The target is a bacterial DUF4180 domain-containing protein.

Target sequence: MTLERSIIIAAEQALSIHSRGDIADAVGASFGSDGLVVTEDDVSKDFFVLSTGLAGELFQKFTNYRIPVAVVIKDFSSYGERFAELAREHATHPSVRFVHSTADAVEWLTSRSPA

Starting binder: NKEEKNKERYDKYLGKFKQLMENARQKFKEEGVKISDKEFDKVEEKFLDQFEVLMEFLDEEVEEDKAEEIFMRFLDKVKNQLEKLKDQIKKAQQ

This is the structural model for those sequences.
Amino acid sequence: MTLERSIIIAAEQALSIHSRGDIADAVGASFGSDGLVVTEDDVSKDFFVLSTGLAGELFQKFTNYRIPVAVVIKDFSSYGERFAELAREHATHPSVRFVHSTADAVEWLTSRSPA
Amino acid sequence: NKEEKNKERYDKYLGKFKQLMENARQKFKEEGVKISDKEFDKVEEKFLDQFEVLMEFLDEEVEEDKAEEIFMRFLDKVKNQLEKLKDQIKKAQQ
């Protein structure tokens, strides 16, 4: 007996990531789902500046509350080598991944073992 | 104090969650949905696990005035997933 997978697309829920408060809002909106898809169009440019802590906060909160999230970025190098290195390090992470397309995000989120 | 308020909220929301699950269990039976009690318990356990994490999130991250909205959205998602499951089992039974 398997429940149908329910994936939240951030843009369809009017979710954006500009601040730490927005991350908490995205976590709250994702409860009851099997994961969240966020694209580079859904985040502020500050997300790609590692010293702001926004990327780290997203990893910490979604991991802590056991909600998988995929961040879709067409080309990791578009936002500098420091960010690209972080994104590659999380390309196969078990709960927070950077991927290159929405199709890859949905494939990963629907292929996960149920919690 | 905050701990007492969180406990009171937990008890209130757990009651609403349990009522939603019992209502769904009865609706499955009334509509002839062929699912064992054991199989339904596993579905309830999955949502209960999510409920527990949600309550931690509400206690730690959410202003009191926003908590109910987030919880009710969670319940609505659970209800919708149960309706989809019901329809899928009924379709497979035909």
């Amino acid at each position: 007996m398997t429940l149908e997978r329910s994936i939240i697309i951030a843009a369809e829920q009017a979710l954006s990531i500009h601040s730490r408060g927005d991350i908490a809002d995205a976590v709250g909106a994702s409860f009851g789902s099997d994961g969240l898809v966020v694209t580079e169009d859904d985040v502020s440019k500050d997300f790609f500046v590692l010293s702001t802590g926004l990327a780290g906060e997203l990893f910490q909160k979604f991991t802590n509350y056991r909600i998988p999230v995929a961040v879709v970025i067409k080309d990791f190098s578009s936002y500098g080598e420091r960010f690209a290195e972080l994104a590659r390090e999380h390309a196969t992470h078990p709960s927070v991944r950077f991927v290159h397309s929405t199709a890859d995000a949905v494939e990963w989120l629907t292929s996960r073992s149920p919690a | 104090n905050k701990e007492e308020k969180n406990k009171e909220r937990y008890d209130k929301y757990l009651g609403k969650f349990k009522q939603l699950m019992e209502n769904a269990r009865q609706k499955f039976k009334e509509e002839g949905v062929k699912i064992s009690d054991k199989e339904f318990d596993k579905v309830e356990e999955k949502f209960l696990d999510q409920f527990e994490v949600l309550m931690e999130f509400l206690d730690e991250e959410v202003e009191e005035d926003k908590a109910e909205e987030i919880f009710m959205r969670f319940l609505d998602k659970v209800k919708n997933q149960l309706e989809k499951l019901k329809d899928q089992i009924k379709k497979a039974q035909q």

All structures and binding outcomes here are computed predictions, with no experiments behind them.

The first variant is Glu60→Asp, in the binder's second helix, where the glutamate hydrogen-bonds to target Tyr65. It should bind about as well as the starting design, which remains the running best. The shorter aspartate only grazes Tyr65, suggesting that the hydrogen bond contributes little.

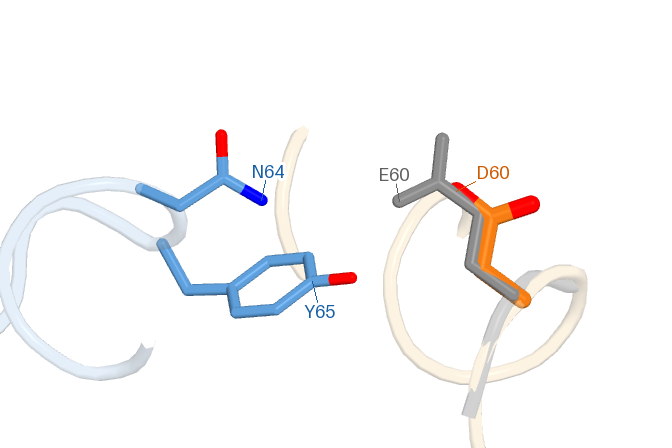
Glu60→Asp beside target Asn64 and Tyr65, with the old side chain gray, the new one orange and target residues blue. The close-ups each come from a single predicted structure, whose polar contacts are dashed; some don't hold up in repeat predictions, and the text doesn't count them.

Glu61→Asp shortens the neighboring residue, which lies against target Lys61 and Tyr65, salt-bridging the first and hydrogen-bonding the second. Of the two designs, the running best is predicted to be much the better binder. Aspartate keeps all these contacts, and binder Phe57 adds one with target Ala24, so the contacts do not explain the drop.

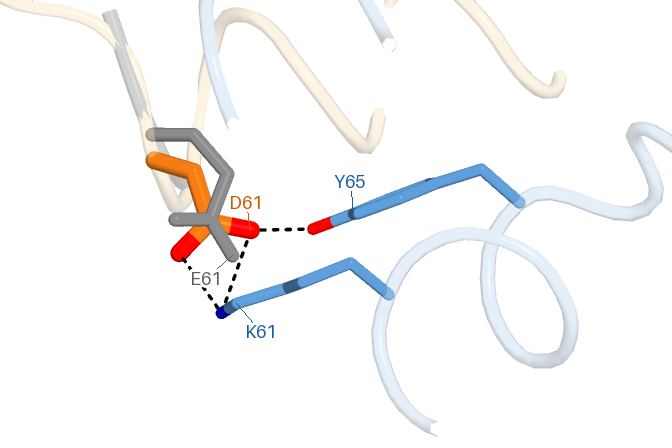
Glu61→Asp with target Lys61 and Tyr65.

Glu60→Lys reverses the charge of the binder residue that hydrogen-bonds to target Tyr65. The computation leaves binding essentially unchanged. Lysine, like aspartate, hardly reaches the tyrosine, so neither the bond nor the charge seems important here.

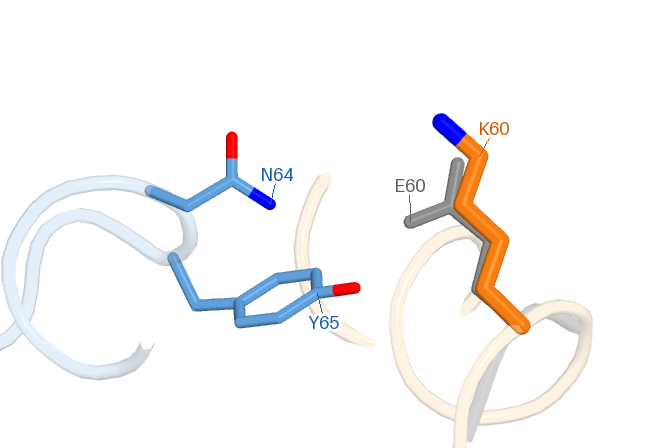
Glu60→Lys near target Asn64 and Tyr65.

Gln50→Tyr replaces a second-helix residue that brushes target Phe31, Gly32 and Ser33. The prediction places it far below the running best. Tyrosine engages that loop no more closely, while binder Val43 and Lys46 lose target Leu3 and Lys46 loses its salt bridge to target Asp34. The bulkier side chain may disturb how the helix sits.

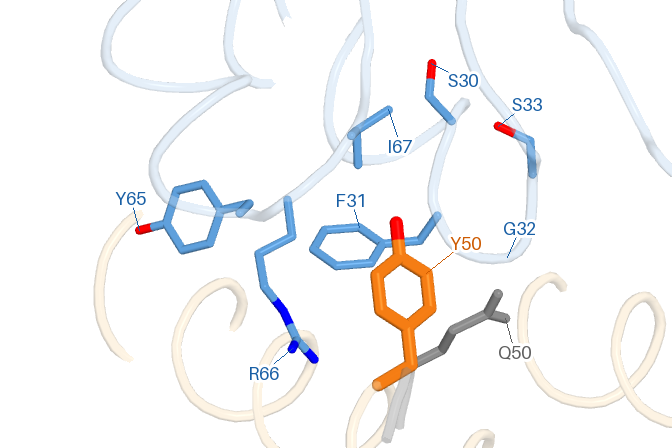
Gln50→Tyr beside the target's Ser30 to Ser33 and Tyr65 to Ile67.

Leu85→Lys changes a third-helix residue that rests on target Met1 and Leu3. The predicted effect on binding is strongly unfavorable. Lysine finds no stable partner, and binder Val43 and Lys46 again lose their hold on target Leu3 and Asp34. A charge probably breaks up the hydrophobic cluster around the target's N-terminus.

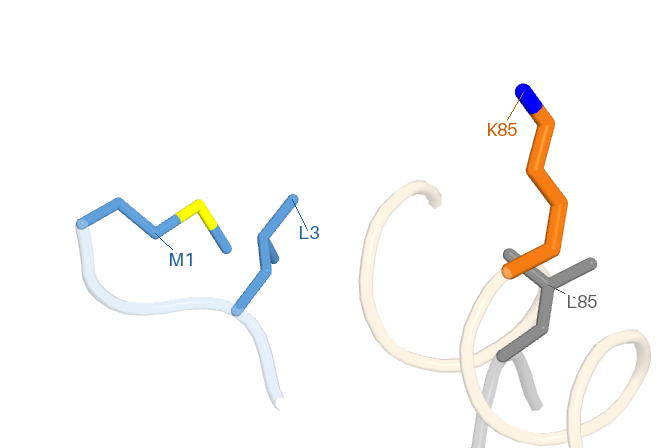
Leu85→Lys with target Met1 and Leu3.

Gln88→Tyr lies one turn further along, where the glutamine only skims target Thr2 and Glu4. This variant should bind far less avidly than the running best. The ring settles against Thr2, but the same contacts of binder Val43 and Lys46 disappear. It may draw the target's N-terminal segment out of place.

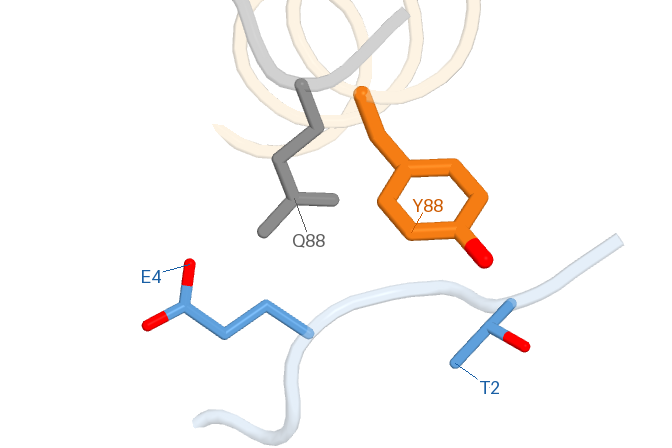
Gln88→Tyr near target Thr2 and Glu4.

Glu39→Met alters a residue early in the second helix that has only slight contact with target Met1. Of the pair, the running best is the better predicted binder. The new methionine does lie against Met1, but binder Val43 leaves target Leu3 and the bridge from Lys46 to target Asp34 breaks. The added contact apparently fails to repay those losses.

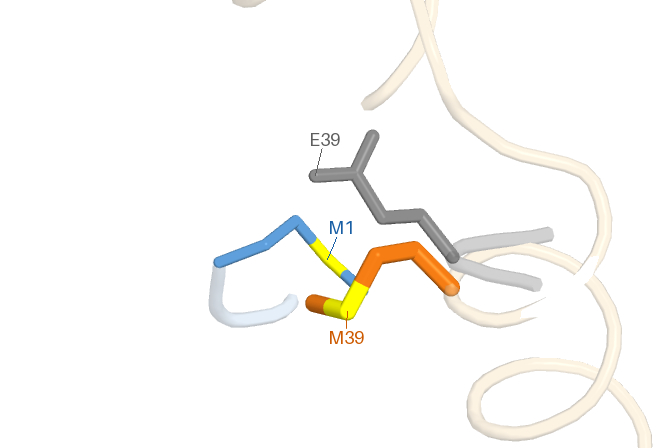
Glu39→Met next to target Met1.

Phe74→Leu removes a third-helix ring that covers target Phe31 and Gly32. It is computed to weaken binding sharply. Leucine keeps Phe31 but misses Gly32, and binder Val43 and Lys46 lose target Leu3 and Asp34, although binder Arg73 gains a hydrogen bond to the backbone of target Gly28. Glycine leaves the backbone exposed, and a flat ring probably covers it better than a branched chain.

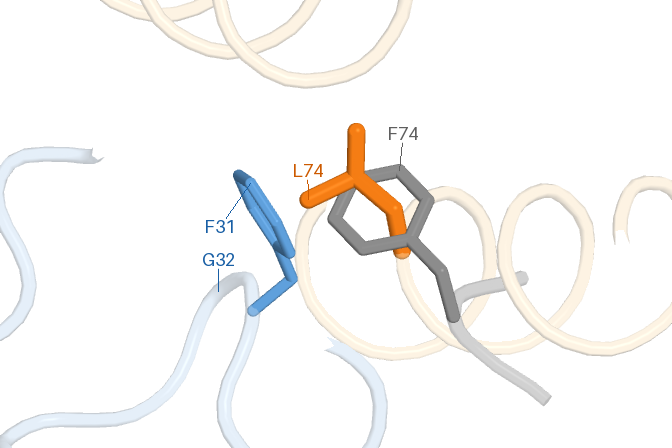
Phe74→Leu over target Phe31 and Gly32.

Ile35→Phe falls in the loop before the binder's second helix, where isoleucine leans on target Met1. The prediction puts it above the running best, and it is carried forward. Phenylalanine itself scarcely touches Met1, but binder Gln88 now lies against that residue. Any benefit is probably indirect, perhaps through altered packing within the binder.

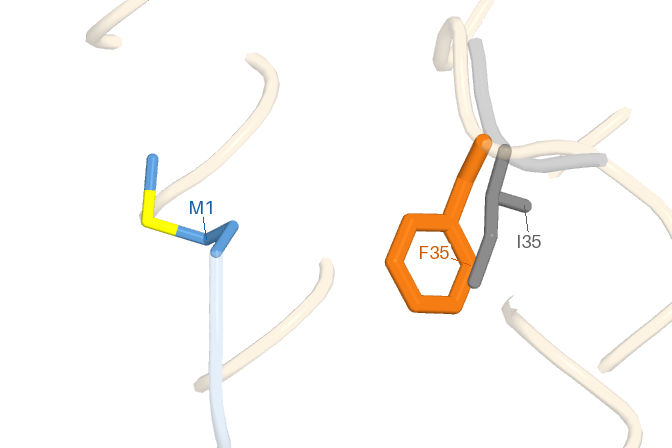
Ile35→Phe near target Met1.

Val43→Leu, made on the new running best, enlarges a second-helix residue in contact with target Leu3. The predicted effect is neutral, and valine stays. Leucine keeps the contact, while binder Lys46 loses its bridge to target Asp34. That bridge therefore seems dispensable, and its loss alone is unlikely to explain the earlier drops.

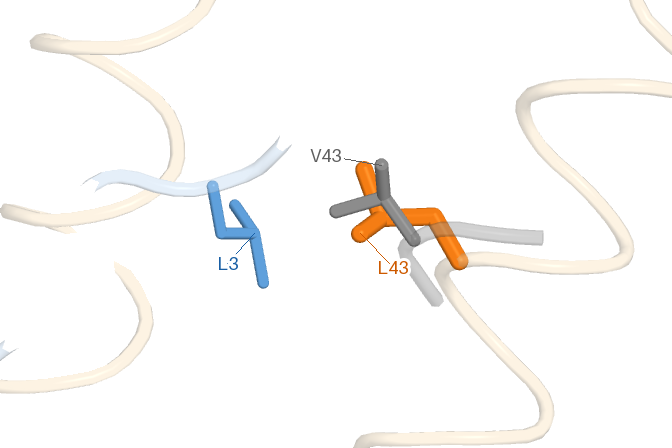
Val43→Leu against target Leu3.

Gln50→Lys returns to the binder glutamine that grazes target Phe31, Gly32 and Ser33. The variant should bind less avidly than the running best. Lysine forms a salt bridge with target Asp34, but binder Gln88 lets go of target Met1. Together with the tyrosine result, this suggests that a neutral polar side chain of moderate size fits best beside the loop.

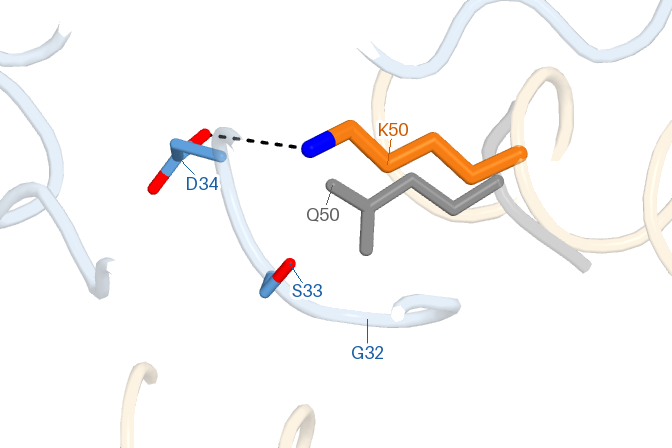
Gln50→Lys with target Gly32, Ser33 and Asp34.

Lys77→Met replaces a third-helix lysine that lies on target Gly32 and hydrogen-bonds to the backbone of Ala29 and Phe31. Neither design is predicted to be the better binder, so lysine stays. Methionine sits against target Ile8, Gly32 and Ser33, while binder Gln50, Phe57 and Arg73 pick up target Gly32, Ala24 and Ala29, respectively. The extra packing plausibly offsets the lost hydrogen bonds.

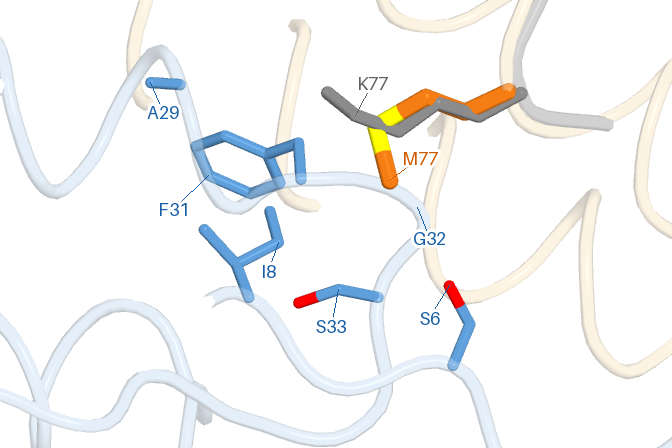
Lys77→Met among target Ser6, Ile8, Ala29 and Phe31 to Ser33.

Val43→Phe puts a ring where the binder's valine meets target Leu3. Computed binding is about unchanged, and the substitution is not kept. Phenylalanine holds Leu3, but binder Phe47 loses it. Binder Gln81 moves its hydrogen bond from the backbone of target Gly32 to that of Glu4, and binder Gln50 bonds to Gly32 instead. The site appears to accommodate hydrophobic residues of various sizes.

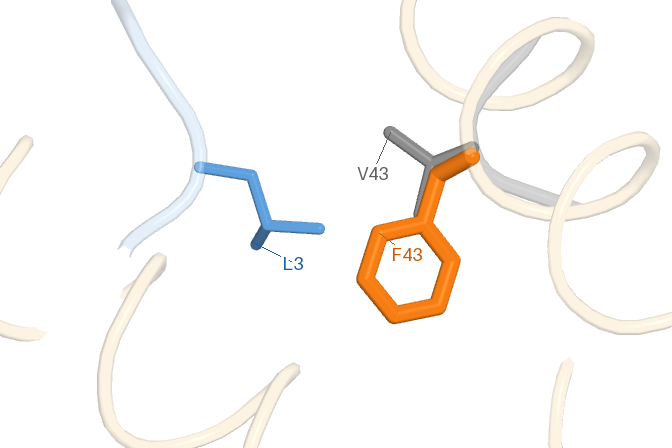
Val43→Phe against target Leu3.

Glu61→Asp is tried again, now with Phe35 in the binder, at the glutamate that engages target Lys61 and Tyr65. The prediction places it far below the running best. Aspartate keeps the salt bridge and its Tyr65 contacts but no longer rests against Lys61. Binder Glu60 loses its bond to Tyr65, and Phe57 again reaches target Ala24. Two large drops suggest that glutamate's length matters, perhaps by allowing these interactions without strain.

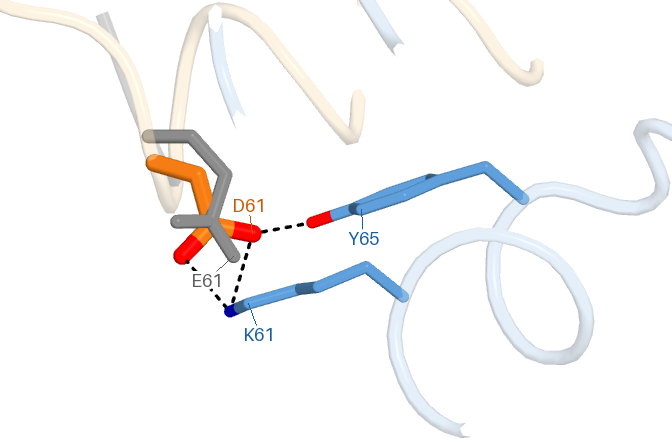
Glu61→Asp beside target Lys61 and Tyr65.

Val53→Arg changes a second-helix residue nestled against target Phe31, Tyr65 and Arg66. The predicted effect is favorable, and this variant becomes the running best. Arginine gives up Phe31 and lies along Tyr65 and Arg66, despite sharing the latter's charge. Binder Asp49 now salt-bridges Arg66, and binder Gln50 rests on target Gly32 and hydrogen-bonds to the Ser33 backbone, while Leu85 loses target Met1. The gain may come from the long side chain's packing and the closer fit at the loop.

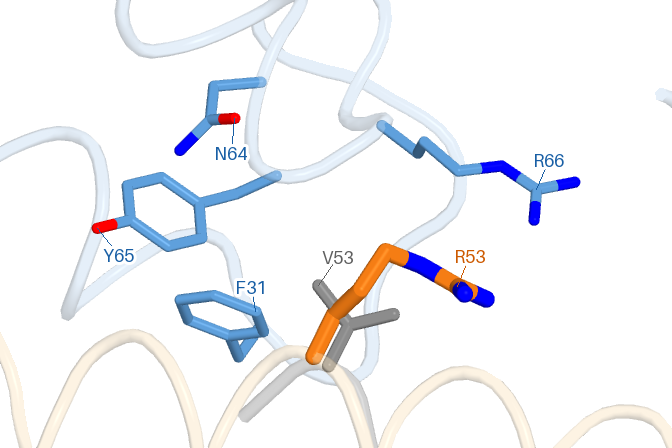
Val53→Arg with target Phe31, Asn64, Tyr65 and Arg66.

Leu54→Asn makes the adjacent binder residue polar, where leucine presses on target Phe31. It should bind far less avidly than the running best. The complex cannot be modelled with confidence, so no new contacts can be assigned. An amide probably suits this hydrophobic patch poorly and may also destabilize the helix.

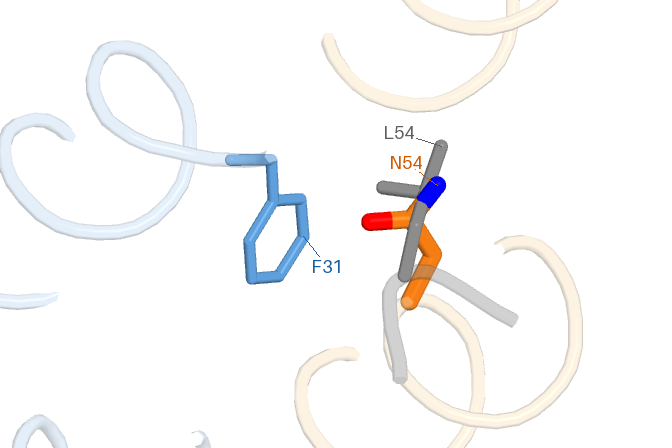
Leu54→Asn near target Phe31.

Arg73→Met replaces a third-helix residue with no lasting contact with the target. Neither design has the edge in predicted binding, and arginine stays. Methionine reaches target Ala29, and binder Lys77 adds contacts with target Ile8 and Phe31. Extra packing at this spot seems to be worth little.

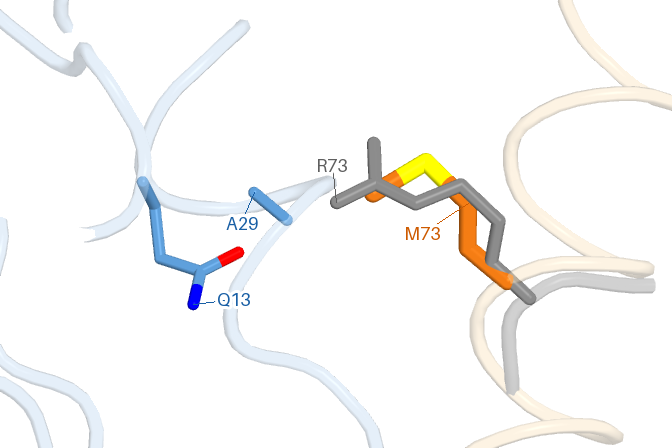
Arg73→Met near target Gln13 and Ala29.

Asp49→Asn removes the charge from the second-helix residue that salt-bridges target Arg66. The computation shows binding about unchanged, and aspartate is retained. Asparagine makes no persistent contact, so the bridge is unlikely to be the source of the gain from Val53→Arg.

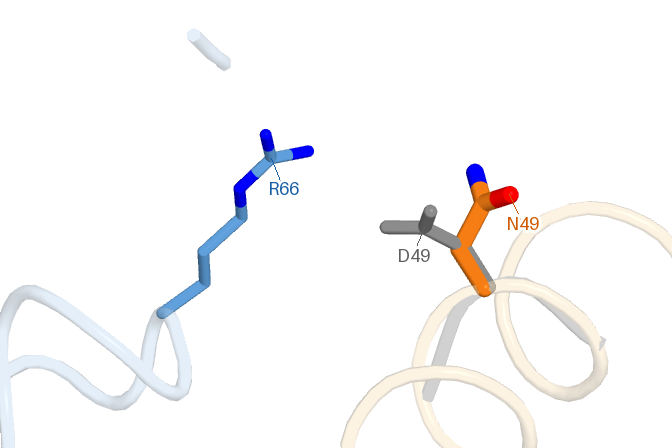
Asp49→Asn near target Arg66.

Gln81→Thr shortens a third-helix residue that touches target Ser6 and hydrogen-bonds to the Gly32 backbone. The prediction places it far below the running best. Threonine has no steady contact, binder Phe47 loses target Leu3, and binder Gln50 loses target Gly32 and Ser33, though Phe57 gains target Ala24. Glutamine's reach probably helps hold the target's loop in place for its neighbors.

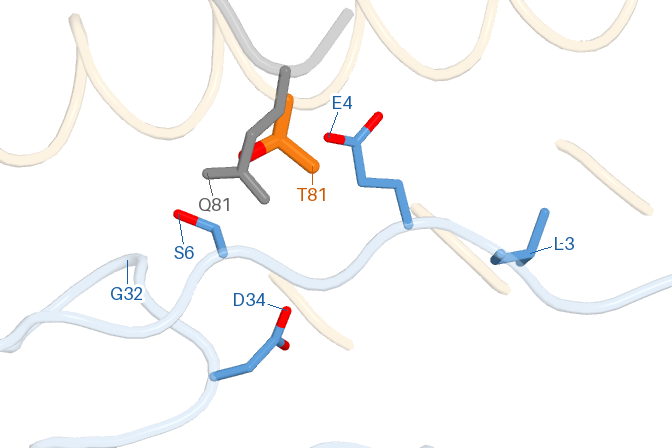
Gln81→Thr among target Leu3, Glu4, Ser6, Gly32 and Asp34.

The best design overall carries Ile35→Phe + Val53→Arg. Its interface is modelled with confidence, and it is predicted to bind better than the starting design.

Final binder: NKEEKNKERYDKYLGKFKQLMENARQKFKEEGVKFSDKEFDKVEEKFLDQFERLMEFLDEEVEEDKAEEIFMRFLDKVKNQLEKLKDQIKKAQQ

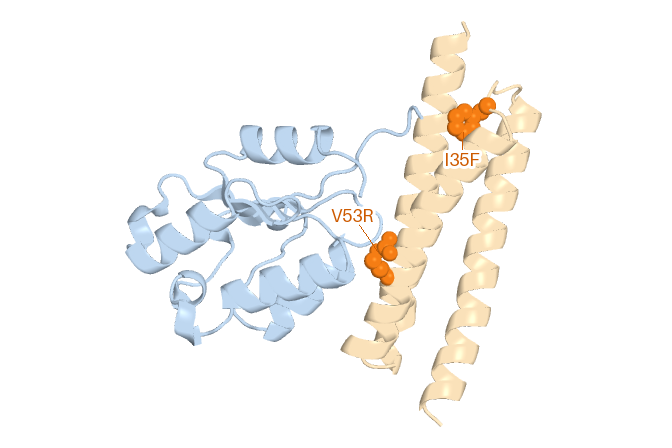
The final complex, with the target pale blue, the binder pale orange and the side chains that differ from the start as orange spheres.

The predictions favor a binder that covers target Phe31 and Gly32 with hydrophobic side chains: leucine at 54 and an aromatic ring at 74. Binder Phe57 and Ile70 extend that cover toward target Val27 and Gly28, though neither was varied. Around target Leu3, they favor leucine at 85 and accept valine, leucine or phenylalanine at 43. Phenylalanine is preferred at 35, probably for indirect reasons.

Among polar residues, reach appears to matter. The predictions favor glutamate at 61 for target Lys61 and Tyr65, arginine at 53 along target Tyr65 and Arg66, and glutamines at 50 and 81 for the backbone of target Gly32 and Ser33. Binder positions 49, 60, 73 and 77 tolerate the changes tried.

They disfavor shortening binder residues 61 or 81, putting polar or charged groups at 54 or 85, and placing tyrosine at 50 or 88, lysine at 50 or methionine at 39. An added contact or salt bridge is no guarantee of better predicted binding, especially when it comes at the expense of the packing around target Leu3.